# Step by Step Across an Antibody Interface: The DUF3006 Domain-Containing Protein from Bacillota

Our target is a DUF3006 domain-containing protein from Bacillota.

Target sequence: MGDLINYLYHDVIIIDTDNNEWHGHVALFDPSEDNDNGEDSIAIRTPQKKGVLIEFSESEIKSIKKD

Starting antibody, heavy-chain and light-chain variable domains: VH: QVQLVQSGAEVKKPGASVKVSCKASGYYSTDLYINWVRQATGQGLEWMGGMDPAEGDPGYAQKFQGRVTMTTNTAISTAYMELSSLRSEDTAVYYCVRARFRPSGGGYESHLGPWGQGTLVTVSS VL: QSVLTQPPSASGTPGQRVTISCSGSSSNIGGNSVSWYQQLPGTAPKLLIYSSNKRPSGVPDRFSGSKSGTSASLAIGGLQSEDEADYYCAAQAGRDSTYMVFGGGTRLTVL

A model of the two together, with the target as the first chain:
């Protein structure tokens, strides 16, 4: 998967572990020591769900690529 | 680590407005999803709304529609909650809190933390 | 009153196991995960359980959560005096799950 920090401020396509496809802009990265589950995480801003940032931990991401 | 520091206590008269600030620091990002929660003395927690600072399109609880405005100034990492037409029952501690919103089990989850220290707003005639 | 229903109080003695219920509906708990918050007197709430049954780092394993249907439960095993606090459940609510609702809170007394 690679380090999630490399996607910060990039547009991405995420396939989550439920096989949903998300298109968004990575607005935030949290290192594992700042997260409740001990994993690195990113948060995206997406038109698929306006008004929130959607958070994905490493284990919730099946694949991620720059868009 | 993210820390949220709120503005100080306010005393207001009925009919006035109050604007509470919430400055984020420690993790050098202005793009936190911030929620606001209040708690009247001896009462439970009440969700007021949440806002992505870059969207400018907050989600408000229906009870506060028309009286609450949530805004951000991303240049200084600060969120604001303004409540107008104050009444005595608006006397409460107002918290800002980071919300972590995500898909979970076919639905969604948001869990809250870290919290600001709270801002007491007293509305008295 | 509150959208999620909790008993207003609960009690136990040190070493006992106590459970706190949280009752909702299909539009909140039925479709969404539950979080629990502990609030010690004079402090802001603290996350205790997320994703219905997961503990943040630093929360003792004597705290556990579960969800079934439209209800959730917090269990506290090996009750200690420092567990005396208010406990709140919360879940996303609404058609697209955009807002949160809280339970009315349960005051736990350790006798």
């Amino acid at each position: 998967m690679g380090d999630l920090i490399n996607y910060l401020y990039h547009d991405v396509i995420i396939i989550d572990t439920d096989n949903n496809e998300w298109h968004g802009h990575v607005a935030l990265f949290d290192p594992s020591e700042d997260n409740d589950n001990g994993e690195d995480s990113i948060a995206i801003r997406t038109p698929q769900k306006k008004g929130v940032l959607i958070e994905f931990s490493e284990s919730e991401i099946k694949s991620i690529k720059k868009d | 680590q993210v820390q949220l520091v709120q503005s100080g206590a306010e005393v207001k008269k009925p009919g006035a407005s109050v604007k509470v600030s919430c400055k984020a620091s420690g993790y050098y990002s202005t793009d936190l999803y911030i929620n606001w929660v209040r708690q009247a003395t001896g009462q439970g927690l009440e969700w007021m709304g949440g806002m992505d600072p870059a969207e400018g399109d907050p989600g408000y609880a229906q009870k506060f529609q028309g009286r609450v405005t949530m805004t951000t100034n991303t240049a200084i990492s600060t969120a604001y909650m303004e409540l107008s037409s104050l009444r005595s029952e608006d006397t409460a501690v107002y918290y800002c809190v980071r919300a972590r919103f995500r898909p979970s089990g076919g639905g969604y989850e948001s869990h809250l933390g870290p919290w600001g220290q709270g801002t007491l707003v007293t509305v008295s005639s | 009153q509150s959208v999620l229903t909790q008993p207003p109080s609960a009690s136990g003695t040190p070493g006992q196991r106590v459970t706190i219920s949280c009752s909702g509906s299909s539009s909140n708990i039925g479709g969404n995960s539950v979080s629990w918050y502990q609030q010690l007197p004079g402090t802001a709430p603290k996350l205790l359980i997320y994703s219905s049954n997961k503990r943040p780092s630093g929360v003792p394993d004597r705290f556990s959560g579960s969800k079934s249907g439209t209800s959730a439960s917090l269990a506290i095993g090996g009750l200690q005096s420092e567990d005396e606090a208010d406990y709140y459940c919360a879940a996303q609510a609404g058609r697209d799950s955009t807002y949160m609702v809280f339970g009315g809170g349960t005051r736990l007394t350790v006798l």

Everything here is computed, not measured: the structures are predicted, and the verdicts on binding come from scoring the interfaces in them. Residues are numbered sequentially along each chain.

## The heavy-chain arginine and the loop beside it

Step one brought three mutations: heavy-chain Arg98Trp in CDR-H3, light-chain Ser57Ala in CDR-L2 and light-chain Asp96Gly in CDR-L3. The triple mutant was predicted to bind far worse, so the starting antibody remained the working design. Arg98 had formed salt bridges with target Asp30 and Glu55; Trp98 packed against target Leu28 instead. Both light-chain positions kept their backbone hydrogen bonds. The likeliest reason is the lost positive charge facing two acids, though the mutations were not tested separately.

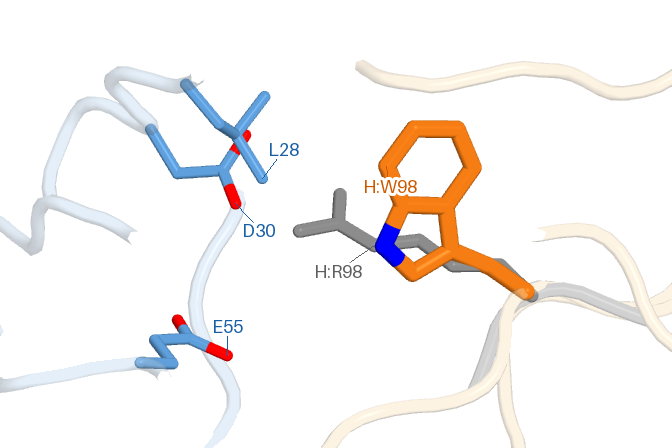
Heavy-chain Arg98Trp near target Leu28, Asp30 and Glu55, with the old side chain in gray, the new one in orange and target residues in blue. Throughout, dashed lines are the polar contacts of just the one model drawn; the text follows the consensus of the predictions, so the two can differ.

Step two paired heavy-chain Tyr33Phe in CDR-H1 with heavy-chain Phe101Gly in CDR-H3. Together they were predicted to impair binding, and neither was kept. Phe33 still covered target Val52 and Leu53. Gly101 kept its backbone pairing with target Glu55, but the packing of Phe101 on target Lys49, Val52 and Ile54 was gone. That missing nonpolar surface probably contributed.

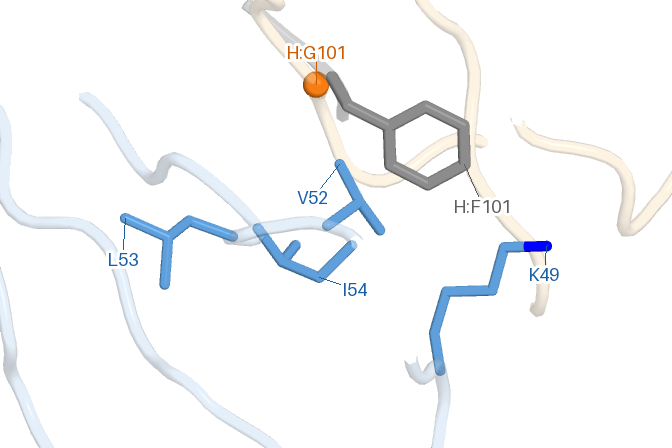
Heavy-chain Phe101Gly beside target Lys49, Val52, Leu53 and Ile54.

## CDR-H2 and target Arg45

Step three changed heavy-chain Asp52Ser and Ala54Gly in CDR-H2, plus light-chain Asp96Gln in CDR-L3. This combination was expected to be a stronger binder, and it became the working design. Asp52 had formed a salt bridge with target Arg45. Ser52 gave that up, pairing through its backbone with target Gly51 and touching Val52. Gly54 made less contact with Arg45 than Ala54 had, while Gln96 kept the backbone hydrogen bond to target Lys49. The contacts don't single out which mutation helped.

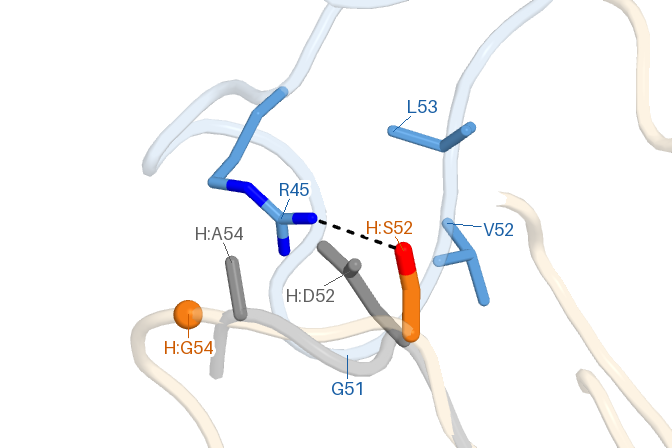
Heavy-chain Asp52Ser and Ala54Gly near target Arg45, Gly51, Val52 and Leu53.

Step four put an acid back with heavy-chain Ser52Glu, alongside light-chain Arg95Ser in CDR-L3. The pair was predicted to bind worse, so Ser52 and Arg95 stayed. Glu52 did reach target Arg45, forming a salt bridge and packing around it, while light-chain position 95 had no steady contact either way. Perhaps the new salt bridge did not repay the cost of stripping water from the charges.

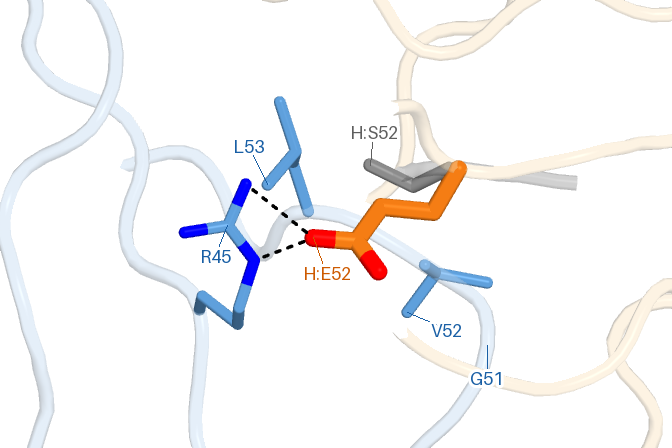
Heavy-chain Ser52Glu near target Arg45, Gly51, Val52 and Leu53.

## The light-chain edge and the CDR-H3 anchors

Step five moved to the light chain: Tyr50Leu in the framework and Thr98Ser in CDR-L3. The double mutant was expected to be a much weaker binder and was dropped. Tyr50 had packed on target Asp36, but Leu50 lost that contact. Ser98 only grazed target Val52, where Thr98 had packed. Less side-chain surface at both places is a plausible cause.

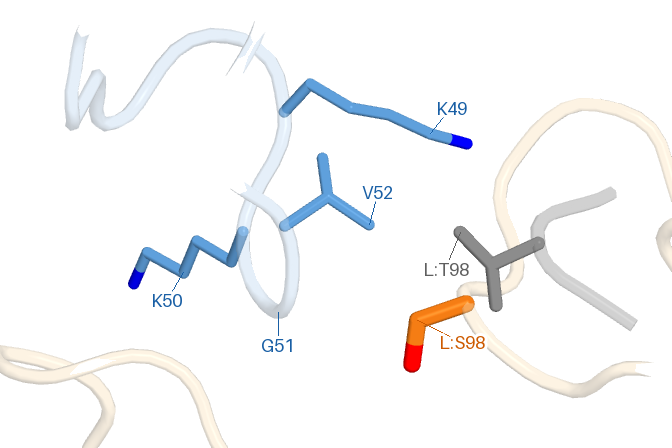
Light-chain Thr98Ser near target Lys49, Lys50, Gly51 and Val52.

Step six combined three heavy-chain mutations: Tyr27Phe in CDR-H1, Pro53Ile in CDR-H2 and Arg98Ser in CDR-H3. Predicted binding fell sharply, and the working design was unchanged. Ser98 lost both salt bridges, to target Asp30 and Glu55, and Phe27 lost Tyr27's packing on Leu28. Pro53 had offered only a slight contact to begin with. As with Trp98, the absence of a positive charge probably mattered.

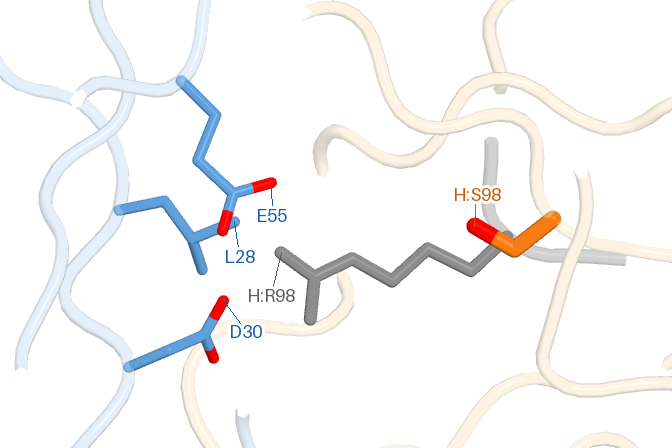
Heavy-chain Arg98Ser near target Leu28, Asp30 and Glu55.

Step seven introduced heavy-chain Tyr28Glu in CDR-H1 and Arg100Gln in CDR-H3. This pair, too, was predicted to bind far worse, and both original residues remained. Arg100 had made salt bridges with target Asp30, Asp36 and Glu55 and a hydrogen bond to Asn35; Gln100 kept just a hydrogen bond to Asp36. Glu28 also lost most of Tyr28's contact with target Phe29. A neutral side chain cannot replace arginine's charge among these acids, which likely explains part of the drop.

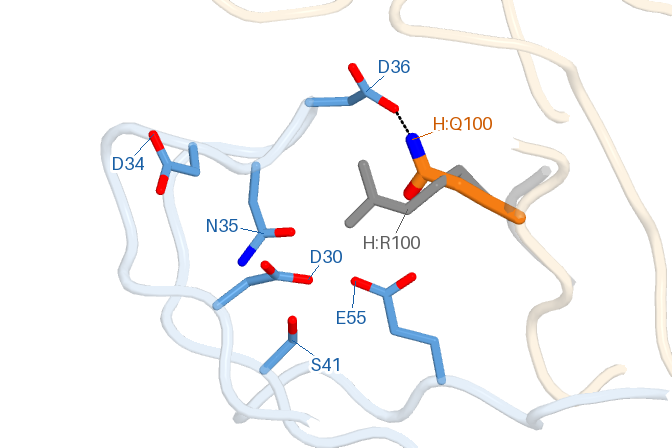
Heavy-chain Arg100Gln among target Asp30, Asp34, Asn35, Asp36, Ser41 and Glu55.

Step eight tested heavy-chain Phe101Asn and Arg102Ser, neighbors in CDR-H3. Together they were expected to weaken binding greatly, so neither was carried forward. Asn101 kept the backbone pairing with target Glu55 but touched only Val52, losing Lys49 and Ile54. Ser102 lost Arg102's salt bridges to target Glu55 and Glu60. Smaller, more polar surface at 101 may have hurt, as with Gly101, but the two effects can't be separated.

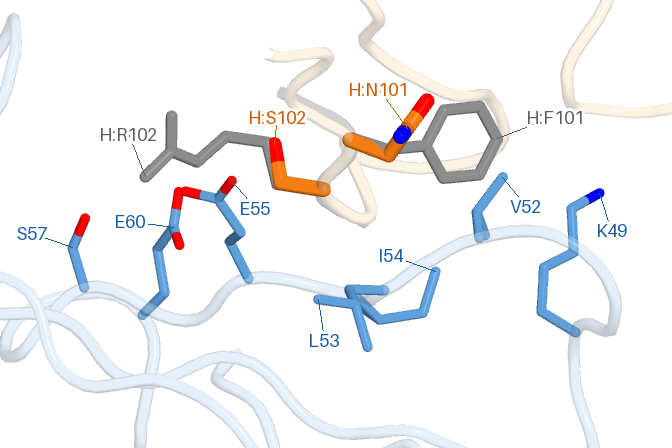
Heavy-chain Phe101Asn and Arg102Ser near target Lys49, Val52, Leu53, Ile54, Glu55, Ser57 and Glu60.

## Around target Trp22

Step nine joined heavy-chain Thr30Ser in CDR-H1 to Pro103Tyr in CDR-H3. The result was predicted to bind worse, and the working design stood. Pro103 had packed on target Trp22, Ile54 and Phe56. Tyr103 moved onto Lys49, Val52 and Ile54, and the whole predicted pose shifted. Tyrosine's larger size may have disturbed the fit, although Ser30 kept its contacts with target Tyr9 and Ala27.

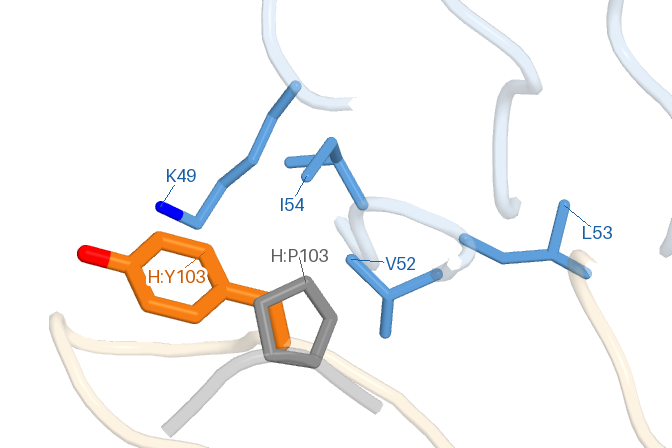
Heavy-chain Pro103Tyr near target Lys49, Val52, Leu53 and Ile54, with the old binder laid onto the new pose.

Step ten tried heavy-chain Tyr33Trp in CDR-H1 with Pro103Arg in CDR-H3. Again the pair was predicted to impair binding and was set aside. Arg103 gained salt bridges with target Asp16 and Asp18 and still touched Trp22, but lost Ile54 and Phe56. Elsewhere, Arg98 lost its salt bridge with Glu55, and Arg100 lost the one with Asp36. The new charge pairs apparently did not make up for the losses.

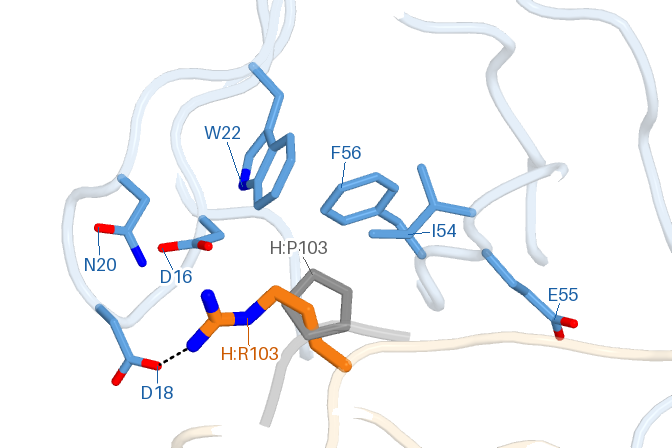
Heavy-chain Pro103Arg near target Asp16, Asp18, Asn20, Trp22, Ile54, Glu55 and Phe56.

Step eleven held three mutations: heavy-chain Ala99Ser and Tyr108Phe in CDR-H3, and light-chain Tyr50Arg in the framework. The trio was expected to be a weaker binder, so all three were left out. Phe108 kept target Lys49 and Ile54 but lost Trp22. Arg50 even added a salt bridge to target Asp36, while heavy-chain Arg100 lost its own with that residue. One possibility is that the two arginines competed for the same acid.

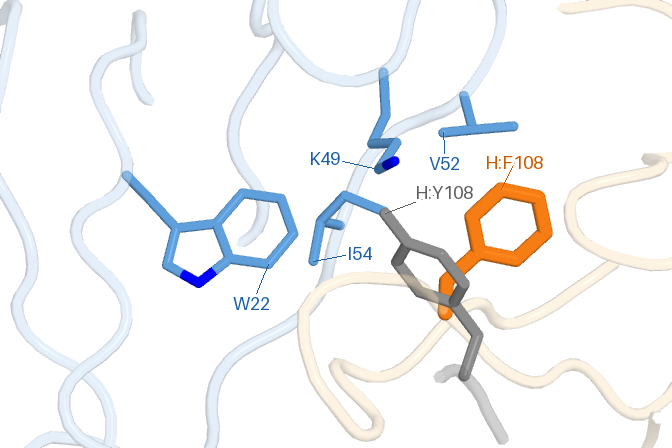
Heavy-chain Tyr108Phe near target Trp22, Lys49, Val52 and Ile54.

## Target Asp36 and the light chain

Step twelve returned to this edge with light-chain Tyr50Gly in the framework and Ser57Thr in CDR-L2. Predicted binding was far worse, and the working design did not change. Gly50 left target Asp36 uncovered, whereas Thr57 touched it as lightly as Ser57 had. The loss of tyrosine's side chain is the likelier culprit.

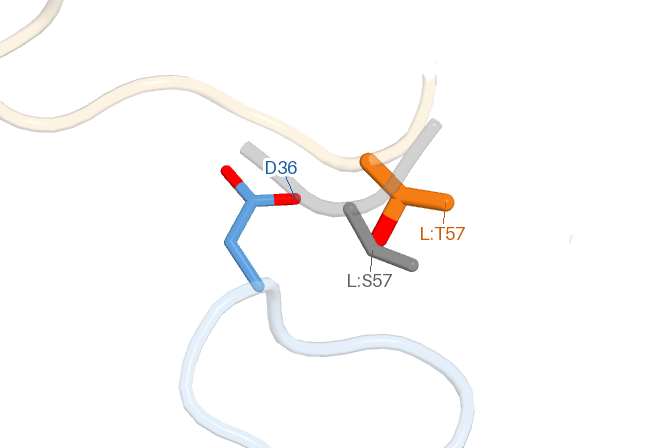
Light-chain Ser57Thr beside target Asp36.

## CDR-H1, CDR-H2 and the tip of CDR-H3

Step thirteen changed heavy-chain Tyr28Ser in CDR-H1 and Pro53Met in CDR-H2. This pair was predicted to improve binding, and it became the working design. Tyr28 had packed on target Ile5 and Phe29. Ser28 gave up Ile5 but kept Phe29, with its side chain hydrogen-bonding to that residue's backbone and its own backbone hydrogen-bonding to target Tyr9. Met53 made no steady contact. A small polar residue seems to suit position 28, though the pair was not split.

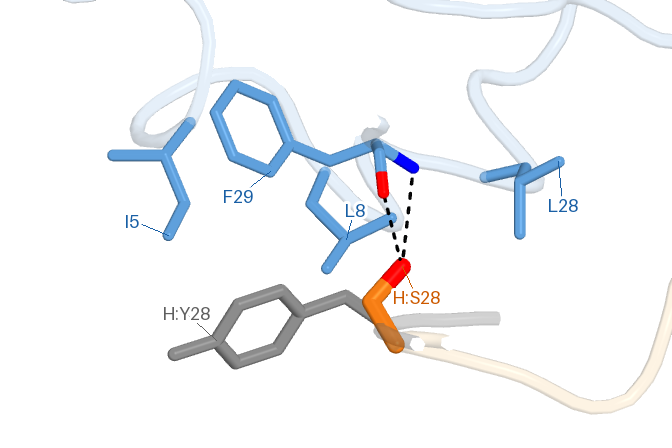
Heavy-chain Tyr28Ser near target Ile5, Leu8, Leu28 and Phe29.

Step fourteen made two leucines on the heavy chain: Ser52Leu in CDR-H2 and Arg102Leu in CDR-H3. The double mutant was expected to be a stronger binder still, and both leucines were carried forward. Leu52 packed on target Arg45 and Leu53, where Ser52 had only brushed Arg45 and Gly51. Leu102 gave up a salt bridge with target Glu60 and a hydrogen bond to target Ser57, but packed on Glu55. Added nonpolar contact at 52 may have helped; the share owed to Leu102 is unclear.

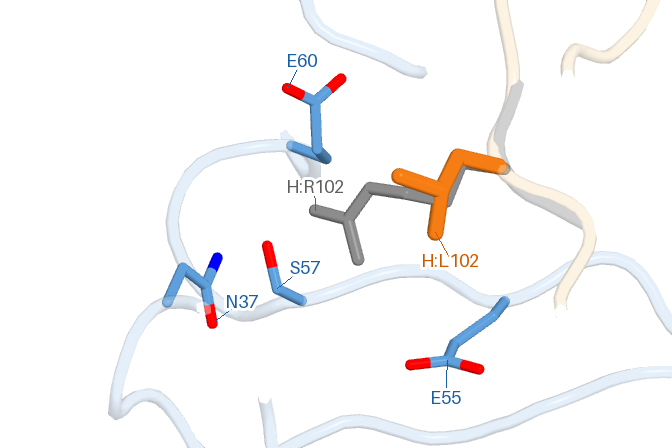
Heavy-chain Arg102Leu near target Asn37, Glu55, Ser57 and Glu60.

Step fifteen changed heavy-chain Leu102Lys and Tyr108Glu in CDR-H3, plus light-chain Pro56Tyr in CDR-L2. The trio was predicted to bind far worse and was rejected. Lys102 gained salt bridges with target Glu55 and Glu60, and Tyr56 still packed on Asp36. Glu108, however, lost all of Tyr108's packing on target Lys49, Val52 and Ile54. Losing that aromatic surface probably outweighed the added charge pairs.

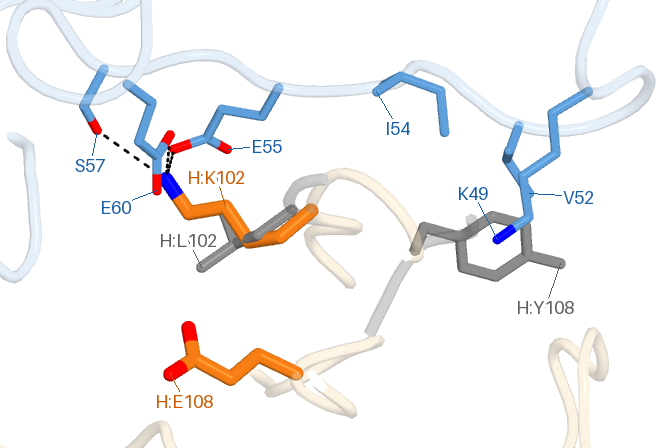
Heavy-chain Leu102Lys and Tyr108Glu near target Lys49, Val52, Ile54, Glu55, Ser57 and Glu60.

## Around the rim

Step sixteen paired heavy-chain Gly106Glu in CDR-H3 with light-chain Arg55Asn in CDR-L2. Predicted binding was about the same, and the working design was retained. Position 106 stayed at the margin of target Asn20, Trp22 and Lys49, and position 55 at the margin of Asp36. Such light contacts fit a small effect.

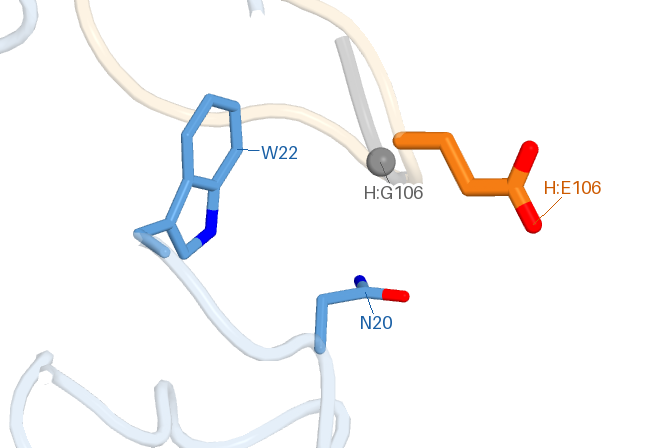
Heavy-chain Gly106Glu near target Asn20 and Trp22.

Step seventeen combined heavy-chain Ser29Asn in CDR-H1 with light-chain Pro56Phe in CDR-L2. The pair was predicted to bind worse, so it went no further. Asn29 kept the side-chain hydrogen bond to the backbone of target Ala27, and Phe56 still packed on Asp36. Heavy-chain Ser28 lost its packing on Phe29, but the contacts don't clearly explain the result.

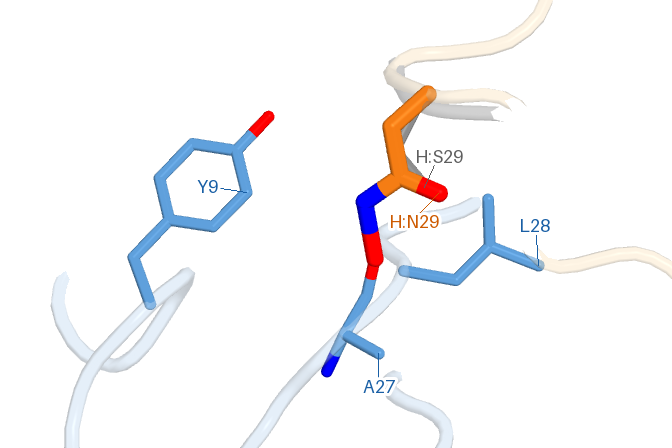
Heavy-chain Ser29Asn near target Tyr9, Ala27 and Leu28.

Step eighteen tested heavy-chain Tyr33His in CDR-H1 and Gly106Ala in CDR-H3. The double mutant was expected to bind about equally well, and the working design was kept. His33 exchanged Tyr33's packing on target Val52 for a hydrogen bond to the backbone of Gly51. Ala106 stayed as marginal as Gly106. The exchange at 33 may have roughly balanced out.

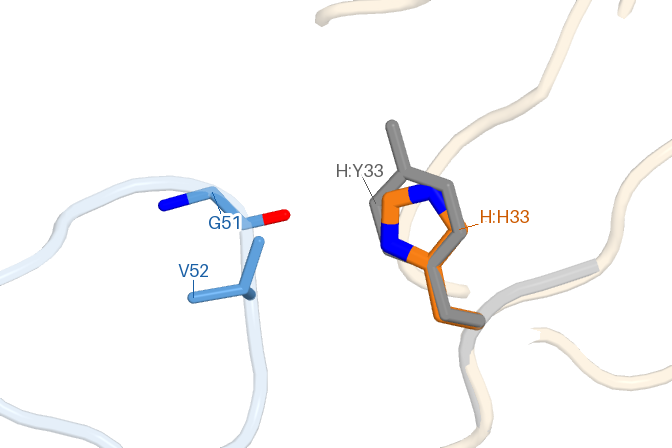
Heavy-chain Tyr33His near target Gly51 and Val52.

## The design that came through

The overall best was the working design from step fourteen. It carried heavy-chain Tyr28Ser, Asp52Leu, Pro53Met, Ala54Gly and Arg102Leu, with light-chain Asp96Gln, and was predicted to bind far better than the starting antibody.

Best design, heavy-chain and light-chain variable domains: VH: QVQLVQSGAEVKKPGASVKVSCKASGYSSTDLYINWVRQATGQGLEWMGGMLMGEGDPGYAQKFQGRVTMTTNTAISTAYMELSSLRSEDTAVYYCVRARFLPSGGGYESHLGPWGQGTLVTVSS VL: QSVLTQPPSASGTPGQRVTISCSGSSSNIGGNSVSWYQQLPGTAPKLLIYSSNKRPSGVPDRFSGSKSGTSASLAIGGLQSEDEADYYCAAQAGRQSTYMVFGGGTRLTVL

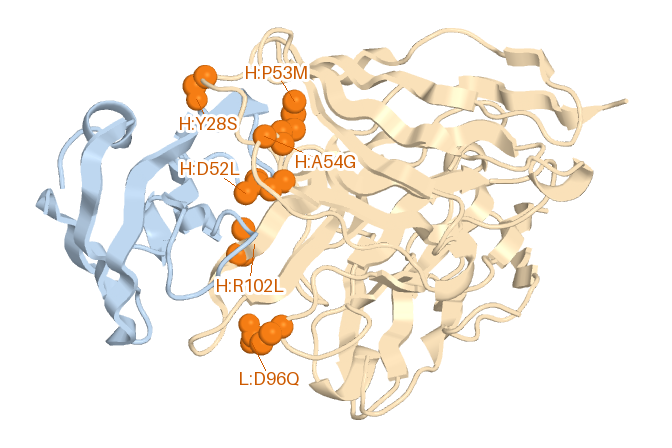
The whole final complex, with the target in pale blue, the binder in pale orange and the side chains that differ from the start as orange spheres.

## What this target wants from a binder

The predictions favored positive charge facing target Asp30 and Glu55. Heavy-chain Arg98 and Arg100 filled that role, and every step that removed either one ended far worse, always with other mutations alongside.

They also favored nonpolar and aromatic surface over target Lys49, Val52 and Ile54, from heavy-chain Phe101 and Tyr108. Compact Pro103 suited the patch of Trp22, Ile54 and Phe56 better than tyrosine or arginine did, within the pairs tested. On the light chain, Tyr50 over target Asp36 looked valuable: leucine, glycine and arginine there all came in losing combinations.

Near target Arg45, heavy-chain Leu52 was favored over an acid, even one that formed a salt bridge. Ser28 appeared in an improved pair and Glu28 in a much poorer one. Leu102 also came with a gain, but its own effect was never isolated.

The advice, then, is to keep the two arginines, the aromatic contacts and the compact proline, and to be wary of adding charge merely because an opposite charge lies nearby. Heavy-chain positions 33 and 106 looked more forgiving, at least for the histidine, glutamate and alanine changes that left predicted binding about level.